A glutamine near the end of a helix is the most distinctive residue of this site on the chemotaxis protein CheX from Tranquillimonas rosea. Its side-chain amide can both give and accept hydrogen bonds, and the starting binder, an antibody Fv, gathers its first and second VH loops around it.

The target sequence is: MPDALLLSDRLDHAATAALHADLLARRGTALEVDGRKVTFLGTLAAQLLVSAKKTWAQDGLAFHITPSEDMAAQVDGLGLGEELLDGEAPR

The starting Fv is: VH: QVQLVQSGAEVKKPGESVKVSCKASGYNFTDYGIHWVRQAPGQGLEWMGWIRTNTGEPQYNEKFKGRVTITADKSTSTAYMELSSLRSEDTAVYYCARISPDDAYWGQGTTVTVSS VL: DIQMTQSPSSLSASVGDRVTITCKASQNISNYFAWYQQKPGKAPKLLISSASTLQSGVPSRFSGSGSGTDFTLTISSLQPEDFATYFCQQLDKFPFTFGQGTKVEIK

In silico complex, binder last:
């Protein structure tokens, strides 16, 4: 997907600032988020993705995440599965 | 049940302003933005802009050259669109809508007639 | 801005005919695309979201297909209540843009 936002394999505290900037640059367009390489999802990055999903909902633009198995498990472990990944399947 | 109910028809002269209201019900108003779309007689649909109802931040189609102002009042679940410096080509039906990838809810439309 | 070009701008058809309306986007919009039906004096009604997802309460004779730049609305057997104007819309990016419309008339 040429227009997908590719998440890095480790979404720790340091990676969250870059993710925030990437999301801001994509405002006003439908967004596909490719999380298939993610092996670690930090809490701050997870919260940022939830905030982004709500922002895109306000815009009326699509926001879809394709998680890895690891990412999906970590989202679920944080209690965010329904909020962030409802209707999304890991690949 | 989601509803968007708009204010009634308006007749205006060139140079005047019009303000159309859009009252939302059946959902949490601050969860979704409100879009404004107009349709001139016999013509297609033209997106005018939208507002984030949670922050009050609007964005506008550049075509309207700063003549449009979109606002929202959270306490009444009502969005407003004001168009100033009216011209005869602004004669149209004005719609508010809650538009998303999966659904859309439209107000009944407000006819604005601009005649000299 | 993304231009949405519908074809044809109007057509005449009889009850029972198969009707095909096309819409072309000026750039790739994936499946971020919708079809609307509009009758005189009424607001647009969403028929199909995401290029092919039929809305609840819309008859199965309506179908949508396509992805990228080329999209098609098909009515398999036209009914009297289907005489209306049909619009496409892109939902890939702001500003949201619509096709100019296709008027479907009685032959």
């Amino acid at each position: 997907m040429p227009d997908a936002l590719l998440l890095s394999d480790r979404l720790d505290h340091a990676a969250t600032a870059a993710l925030h900037a990437d999301l801001l640059a994509r405002r006003g367009t439908a967004l596909e988020v490719d999380g298939r390489k993610v092996t670690f999802l930090g809490t701050l990055a997870a919260q940022l993705l939830v905030s982004a999903k709500k922002t895109w909902a306000q815009d009326g633009l699509a926001f879809h995440i394709t998680p890895s198995e690891d990412m999906a498990a970590q989202v679920d472990g944080l209690g965010l599965g329904e909020e962030l990944l409802d209707g999304e399947a890991p690949r | 049940q989601v509803q968007l109910v708009q204010s009634g028809a308006e007749v205006k002269k060139p140079g005047e302003s019009v303000k159309v209201s859009c009252k939302a019900s059946g959902y949490n108003f601050t969860d979704y933005g409100i879009h404004w779309v107009r349709q001139a007689p016999g013509q297609g649909l033209e997106w005018m802009g939208w507002i984030r109802t949670n922050t009050g931040e609007p964005q506008y189609n550049e075509k309207f050259k700063g003549r449009v102002t979109i606002t929202a009042d959270k306490s009444t679940s009502t969005a407003y669109m004001e168009l100033s410096s009216l011209r005869s080509e602004d004669t149209a039906v004005y719609y508010c809508a809650r538009i998303s990838p999966d659904d859309a809810y439209w107000g009944q439309g407000t006819t604005v007639t601009v005649s000299s | 801005d993304i231009q949405m070009t519908q074809s044809p701008s109007s057509l005449s058809a009889s009850v029972g005919d198969r009707v095909t309306i096309t819409c072309k986007a000026s750039q790739n919009i994936s499946n971020y695309f919708a079809w609307y039906q509009q009758k005189p004096g009424k607001a647009p009604k969403l028929l199909i979201s995401s290029a092919s997802t039929l809305q609840s309460g819309v008859p199965s004779r309506f179908s949508g297909s396509g992805s990228g730049t080329d999209f098609t609305l098909t009515i398999s057997s036209l009914q009297p209540e289907d005489f209306a104007t049909y619009f496409c819309q892109q939902l890939d990016k702001f500003p949201f843009t619509f096709g100019q419309g296709t008027k479907v008339e009685i032959k």

Residues are numbered sequentially along each chain, not by an antibody scheme. The complexes described here are models, and every binding outcome is a prediction drawn from them, not a measurement.

The glutamine is target Q58. It hydrogen-bonds with the backbone of VH T30, D31, G33 and T53, and with the T53 side chain. Its neighbor, target D59, forms a salt bridge with VH R52, rests against VH W50 and takes a backbone hydrogen bond from VH H35. VH P101 covers the loop that follows, target G60 to A62, while the third VL loop runs along target G28 to A30 and reaches L61. Each step is compared with the reference, the best design so far, which at first is the starting Fv.

The first step, VH D31→G, leaves predicted binding about the same. This position in CDR-H1 bonds to target Q58 through its backbone, and glycine makes that bond just as aspartate does. The carboxylate appears to add little, and the reference keeps D31.

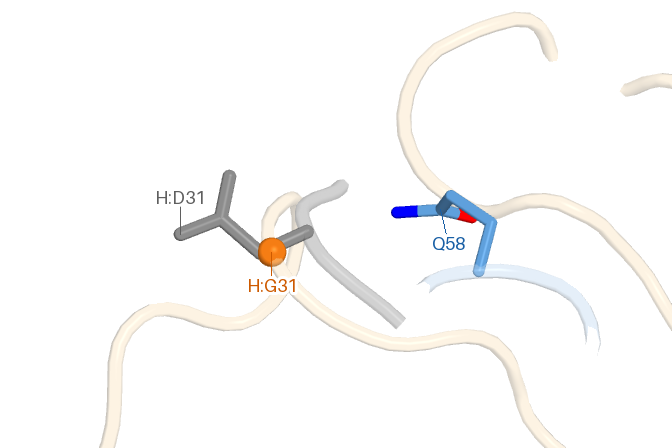
VH D31→G beside target Q58, with the old side chain in gray, the new one in orange and the target in blue. The close-ups each come from a single predicted structure, whose polar contacts are dashed; the text counts only contacts that most of the models share.

With VH S100→D / VL Y32→S, predicted binding is weaker. VL Y32, in CDR-L1, lies against target A30 and A62 and hydrogen-bonds to target E32, whereas the short serine only grazes A30. In CDR-H3, VH S100 brushes target G60, and aspartate brushes A57 as well, bringing in a charge with no evident partner. The bond from VH H35 to target D59 also disappears. Either replacement could be responsible, and neither is kept.

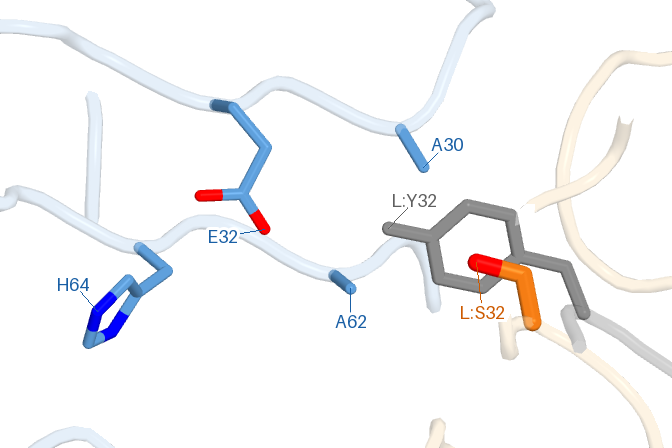
VL Y32→S, with target A30, E32, A62 and H64.

VH I99→V gives stronger predicted binding and becomes the reference. Valine is isoleucine less one carbon, and both make only glancing contact with target G60, while nearby VH P101 stops packing against that glycine. The contacts do not explain the gain, though a smaller side chain may let CDR-H3 settle more comfortably.

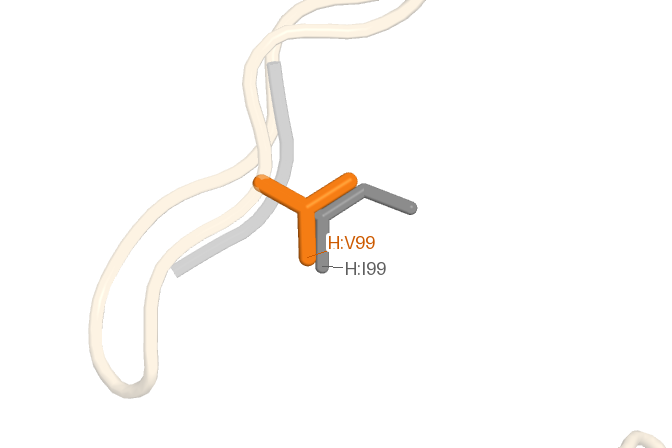
VH I99→V, with no target residue close enough to be drawn.

Predicted binding is far weaker after VH G33→N, which is set aside. G33, in CDR-H1, makes a backbone-to-backbone hydrogen bond with target Q58, but the asparagine variant cannot be placed on the target with any confidence. Having no side chain, glycine allows a very close approach and backbone angles that other residues resist. Asparagine probably crowds the helix end or distorts the loop.

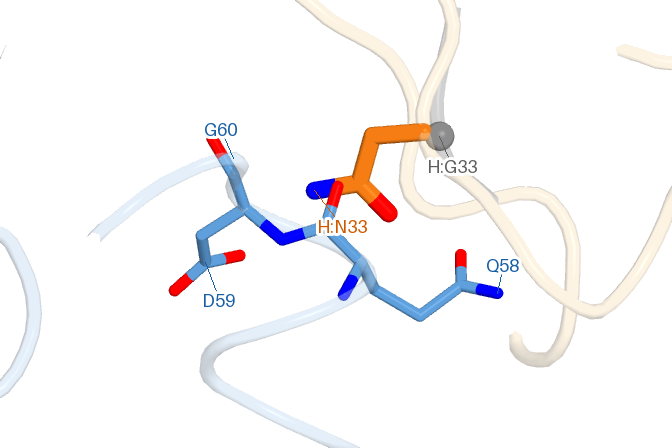
VH G33→N laid onto the earlier design's pose, with target Q58, D59 and G60.

The next step, VL D92→Y, makes predicted binding stronger. Aspartate at this CDR-L3 position offers only a backbone hydrogen bond to target A30. Tyrosine preserves it, lays its ring against target T29 and hydrogen-bonds to target D3. The gain plausibly comes from this longer reach, and perhaps from removing a negative charge near an acidic target residue. Y92 joins V99 in the reference.

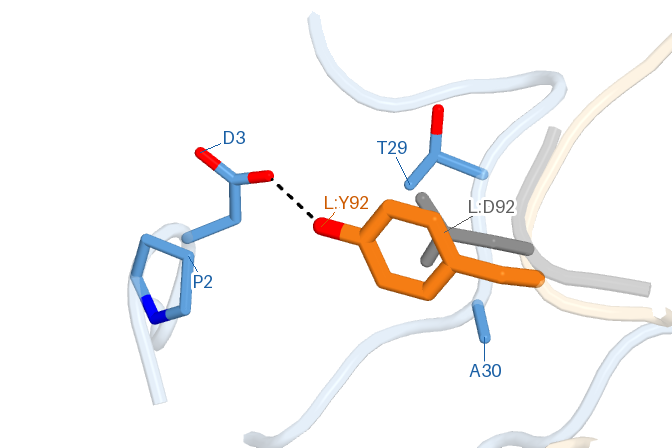
VL D92→Y, with target P2, D3, T29 and A30.

VH T53→Q weakens predicted binding, so threonine stays. In the reference, this CDR-H2 residue bonds to target Q58 through its backbone, but glutamine holds no lasting contact. VH N54 picks up a hydrogen bond to Q58, yet VH D31 loses its own, and VH H35 lets go of target D59. A side-chain change can thus cost backbone bonds, presumably because the longer residue shifts the loops around Q58.

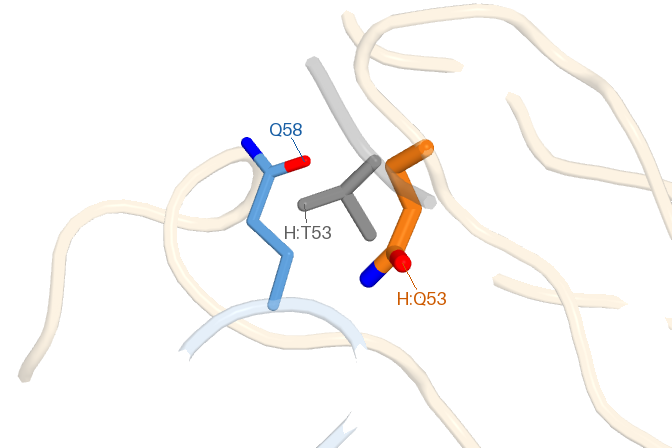
VH T53→Q beside target Q58.

For VH Y32→S, in CDR-H1, the prediction is weaker binding, and the reference stands. Tyrosine and serine both only skim target A57 and Q58, and the contact that goes is a distant one, between VL K93 and target T29. Direct contacts say little here. The ring may instead brace the loop, since it sits between D31 and G33, whose backbones both hold Q58.

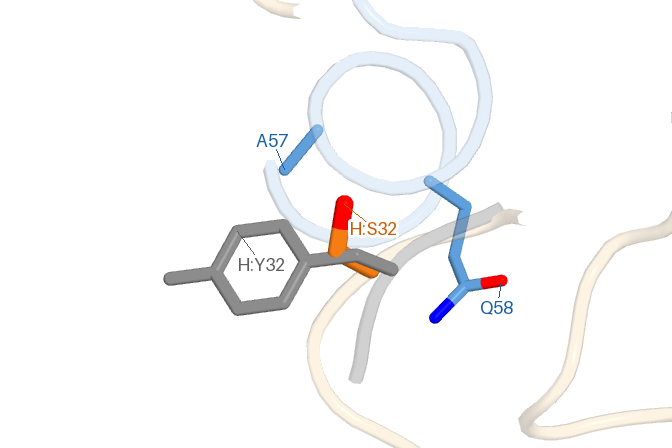
VH Y32→S, with target A57 and Q58.

Predicted binding comes out weaker with VH P101→R, which is dropped. Proline in CDR-H3 sits against target L61 and A62, while arginine keeps only A62 and finds no salt bridge. A compact, nonpolar ring that also stiffens its own loop seems a better match for this hydrophobic patch than a long, charged chain.

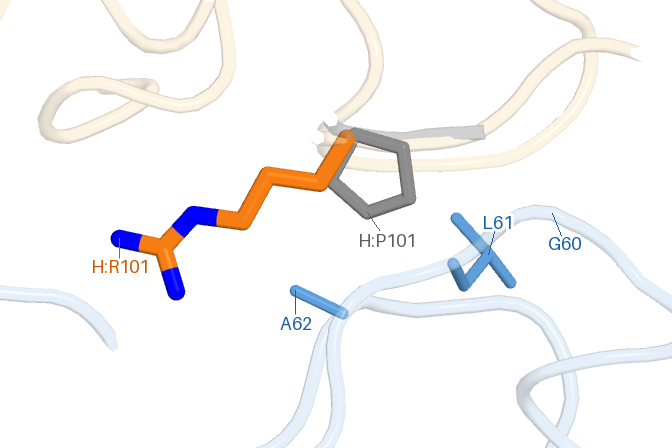
VH P101→R, with target G60, L61 and A62.

VL F94→R makes no real difference to predicted binding and is not carried forward. Arginine in this CDR-L3 position retains the backbone bond to target G28 and the packing against target D59 and L61, likely through its aliphatic stem. It gives up packing on G28 but bonds to the D59 backbone. Elsewhere, VL F96 gains contact with target G60, while VH H35 loses D59 and VL K93 loses T29. The trades seem to cancel, suggesting that an aromatic ring is optional here.

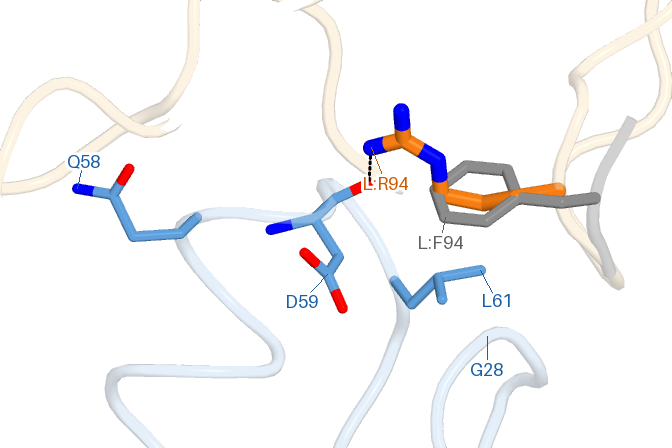
VL F94→R, with target G28, Q58, D59 and L61.

After VH N28→T, predicted binding is essentially unchanged. Although the position belongs to CDR-H1, neither residue keeps a steady contact with the target, so exchanging one small polar side chain for another has little to act on. The reference retains N28.

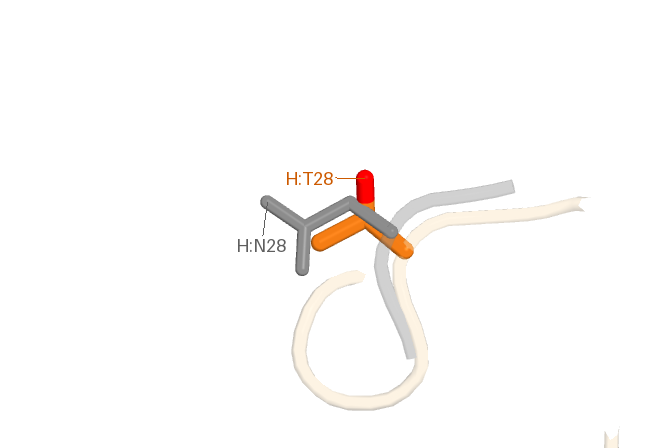
VH N28→T, with no target residue near enough to be shown.

VH N54→T leads to weaker predicted binding and is discarded. Both residues lie against target Q58 from CDR-H2, so the contacts leave the loss unexplained. One possibility is that asparagine, which is often comfortable in tight turns, suits the loop's shape better than branched threonine.

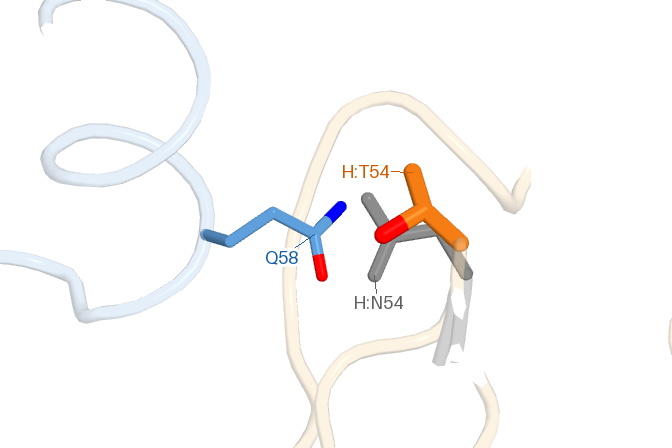
VH N54→T beside target Q58.

Together, VH H35→Y / VL Y92→W yield weaker predicted binding, and both are left behind. Histidine in CDR-H1 bonds to the backbone of target D59, whereas the bulkier tyrosine makes no stable contact. Tryptophan at VL 92 keeps the backbone bond to target A30 and spreads over P2, T29 and A30, but lacks tyrosine's bond to D3. VL F96 also gains target G60 as VL K93 loses T29. The added packing may not repay the lost polar contacts, though the blame cannot be assigned to either replacement alone.

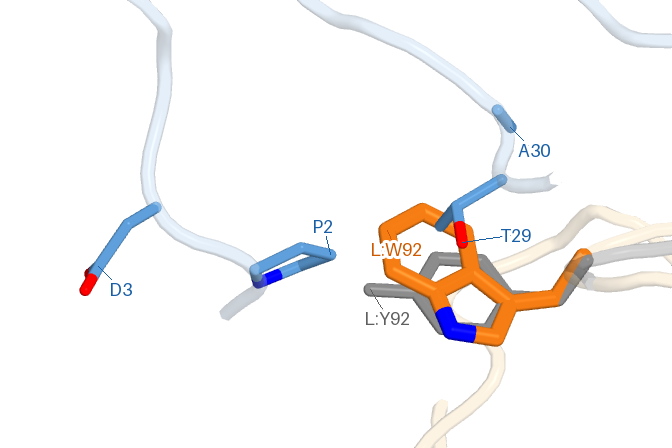
VL Y92→W, with target P2, D3, T29 and A30.

Under VL F96→Y, predicted binding is weaker, so phenylalanine remains. Both rings pack from CDR-L3 against target L61, and tyrosine even adds hydrogen bonds to the backbone of target D59 and G60. New bonds are not automatically a gain: a buried hydroxyl must shed its water, and it may also crowd a snug space.

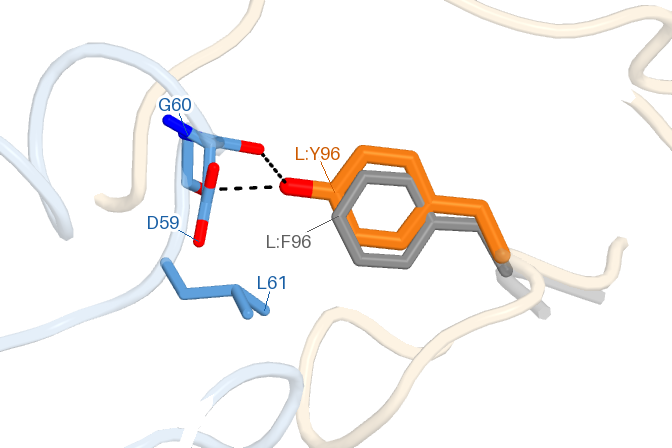
VL F96→Y, with target D59, G60 and L61.

VL Y32→N / VL F94→L strengthens predicted binding, and both enter the reference. Asparagine gives up the tyrosine's bond to target E32 and only brushes A30 and A62. Leucine stops packing on target G28 but keeps the backbone bond to it, along with the contacts to D59 and L61. Around them, VH W50 gains a hydrogen bond to target D59, VL Y92 packs on A30 and VL F96 on G60, while VL K93 leaves T29. Trimming both rings may let their neighbors seat more closely, but the credit belongs to the pair.

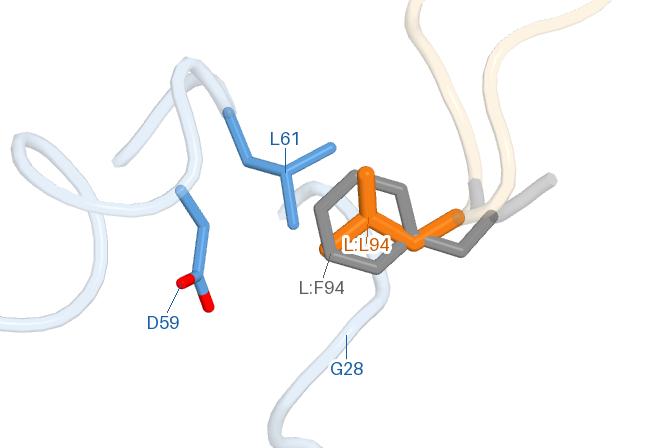
VL F94→L, with target G28, D59 and L61.

With VL F96→V, predicted binding stays about level, and the reference is unchanged. Valine is too short to maintain the ring's contacts with target G60 and L61. VH H35 and W50 both lose their hydrogen bonds to target D59, although W50 gains contact with Q58. The contacts do not show why these losses cost so little. Read alongside tyrosine, the result suggests that this position accepts a smaller nonpolar side chain more readily than an added hydroxyl.

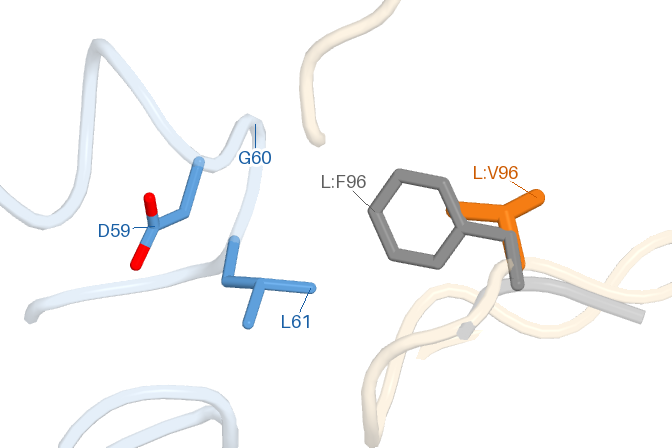
VL F96→V, with target D59, G60 and L61.

The best design overall carries VH I99→V / VL Y32→N / VL D92→Y / VL F94→L, and its predicted binding is far stronger than that of the start. Its confidently modeled interface includes a salt bridge from VH E57 to target R27, though the bond from VL Y92 to target D3 no longer appears.

Its sequences are: VH: QVQLVQSGAEVKKPGESVKVSCKASGYNFTDYGIHWVRQAPGQGLEWMGWIRTNTGEPQYNEKFKGRVTITADKSTSTAYMELSSLRSEDTAVYYCARVSPDDAYWGQGTTVTVSS VL: DIQMTQSPSSLSASVGDRVTITCKASQNISNNFAWYQQKPGKAPKLLISSASTLQSGVPSRFSGSGSGTDFTLTISSLQPEDFATYFCQQLYKLPFTFGQGTKVEIK

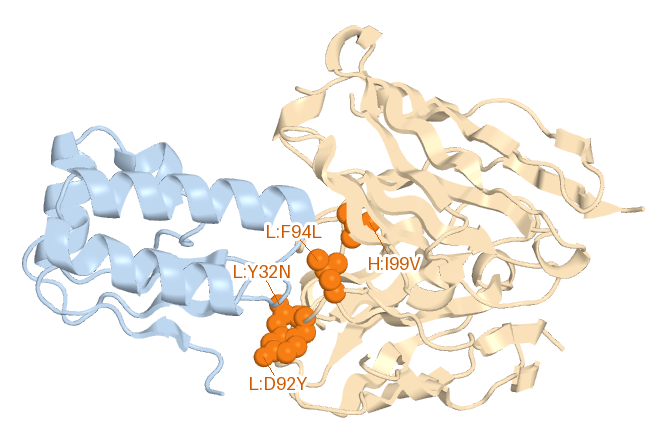
The whole final complex, with the target in pale blue, the binder in pale orange and the side chains that differ from the start as orange spheres.

For this target, the predictions favor a close, largely backbone-mediated hold on Q58. That means glycine at VH 33 above all, with tyrosine at VH 32, threonine at VH 53 and asparagine at VH 54, while VH 28 and 31 tolerate the replacements tried. Target D59 is met by the positive charge of VH R52 and the rings of VH W50 and H35, though none is tested alone. Around target G60 to A62, the models prefer modest nonpolar side chains: valine at VH 99, proline at VH 101, and phenylalanine or valine at VL 96. Along target G28 to A30, they favor backbone bonds from CDR-L3, with tyrosine at VL 92 and leucine at VL 94 paired with asparagine at VL 32. They argue against added bulk at VH 33 or 53, a small residue at VH 32, a long charged chain at VH 101 and a hydroxyl on the ring at VL 96.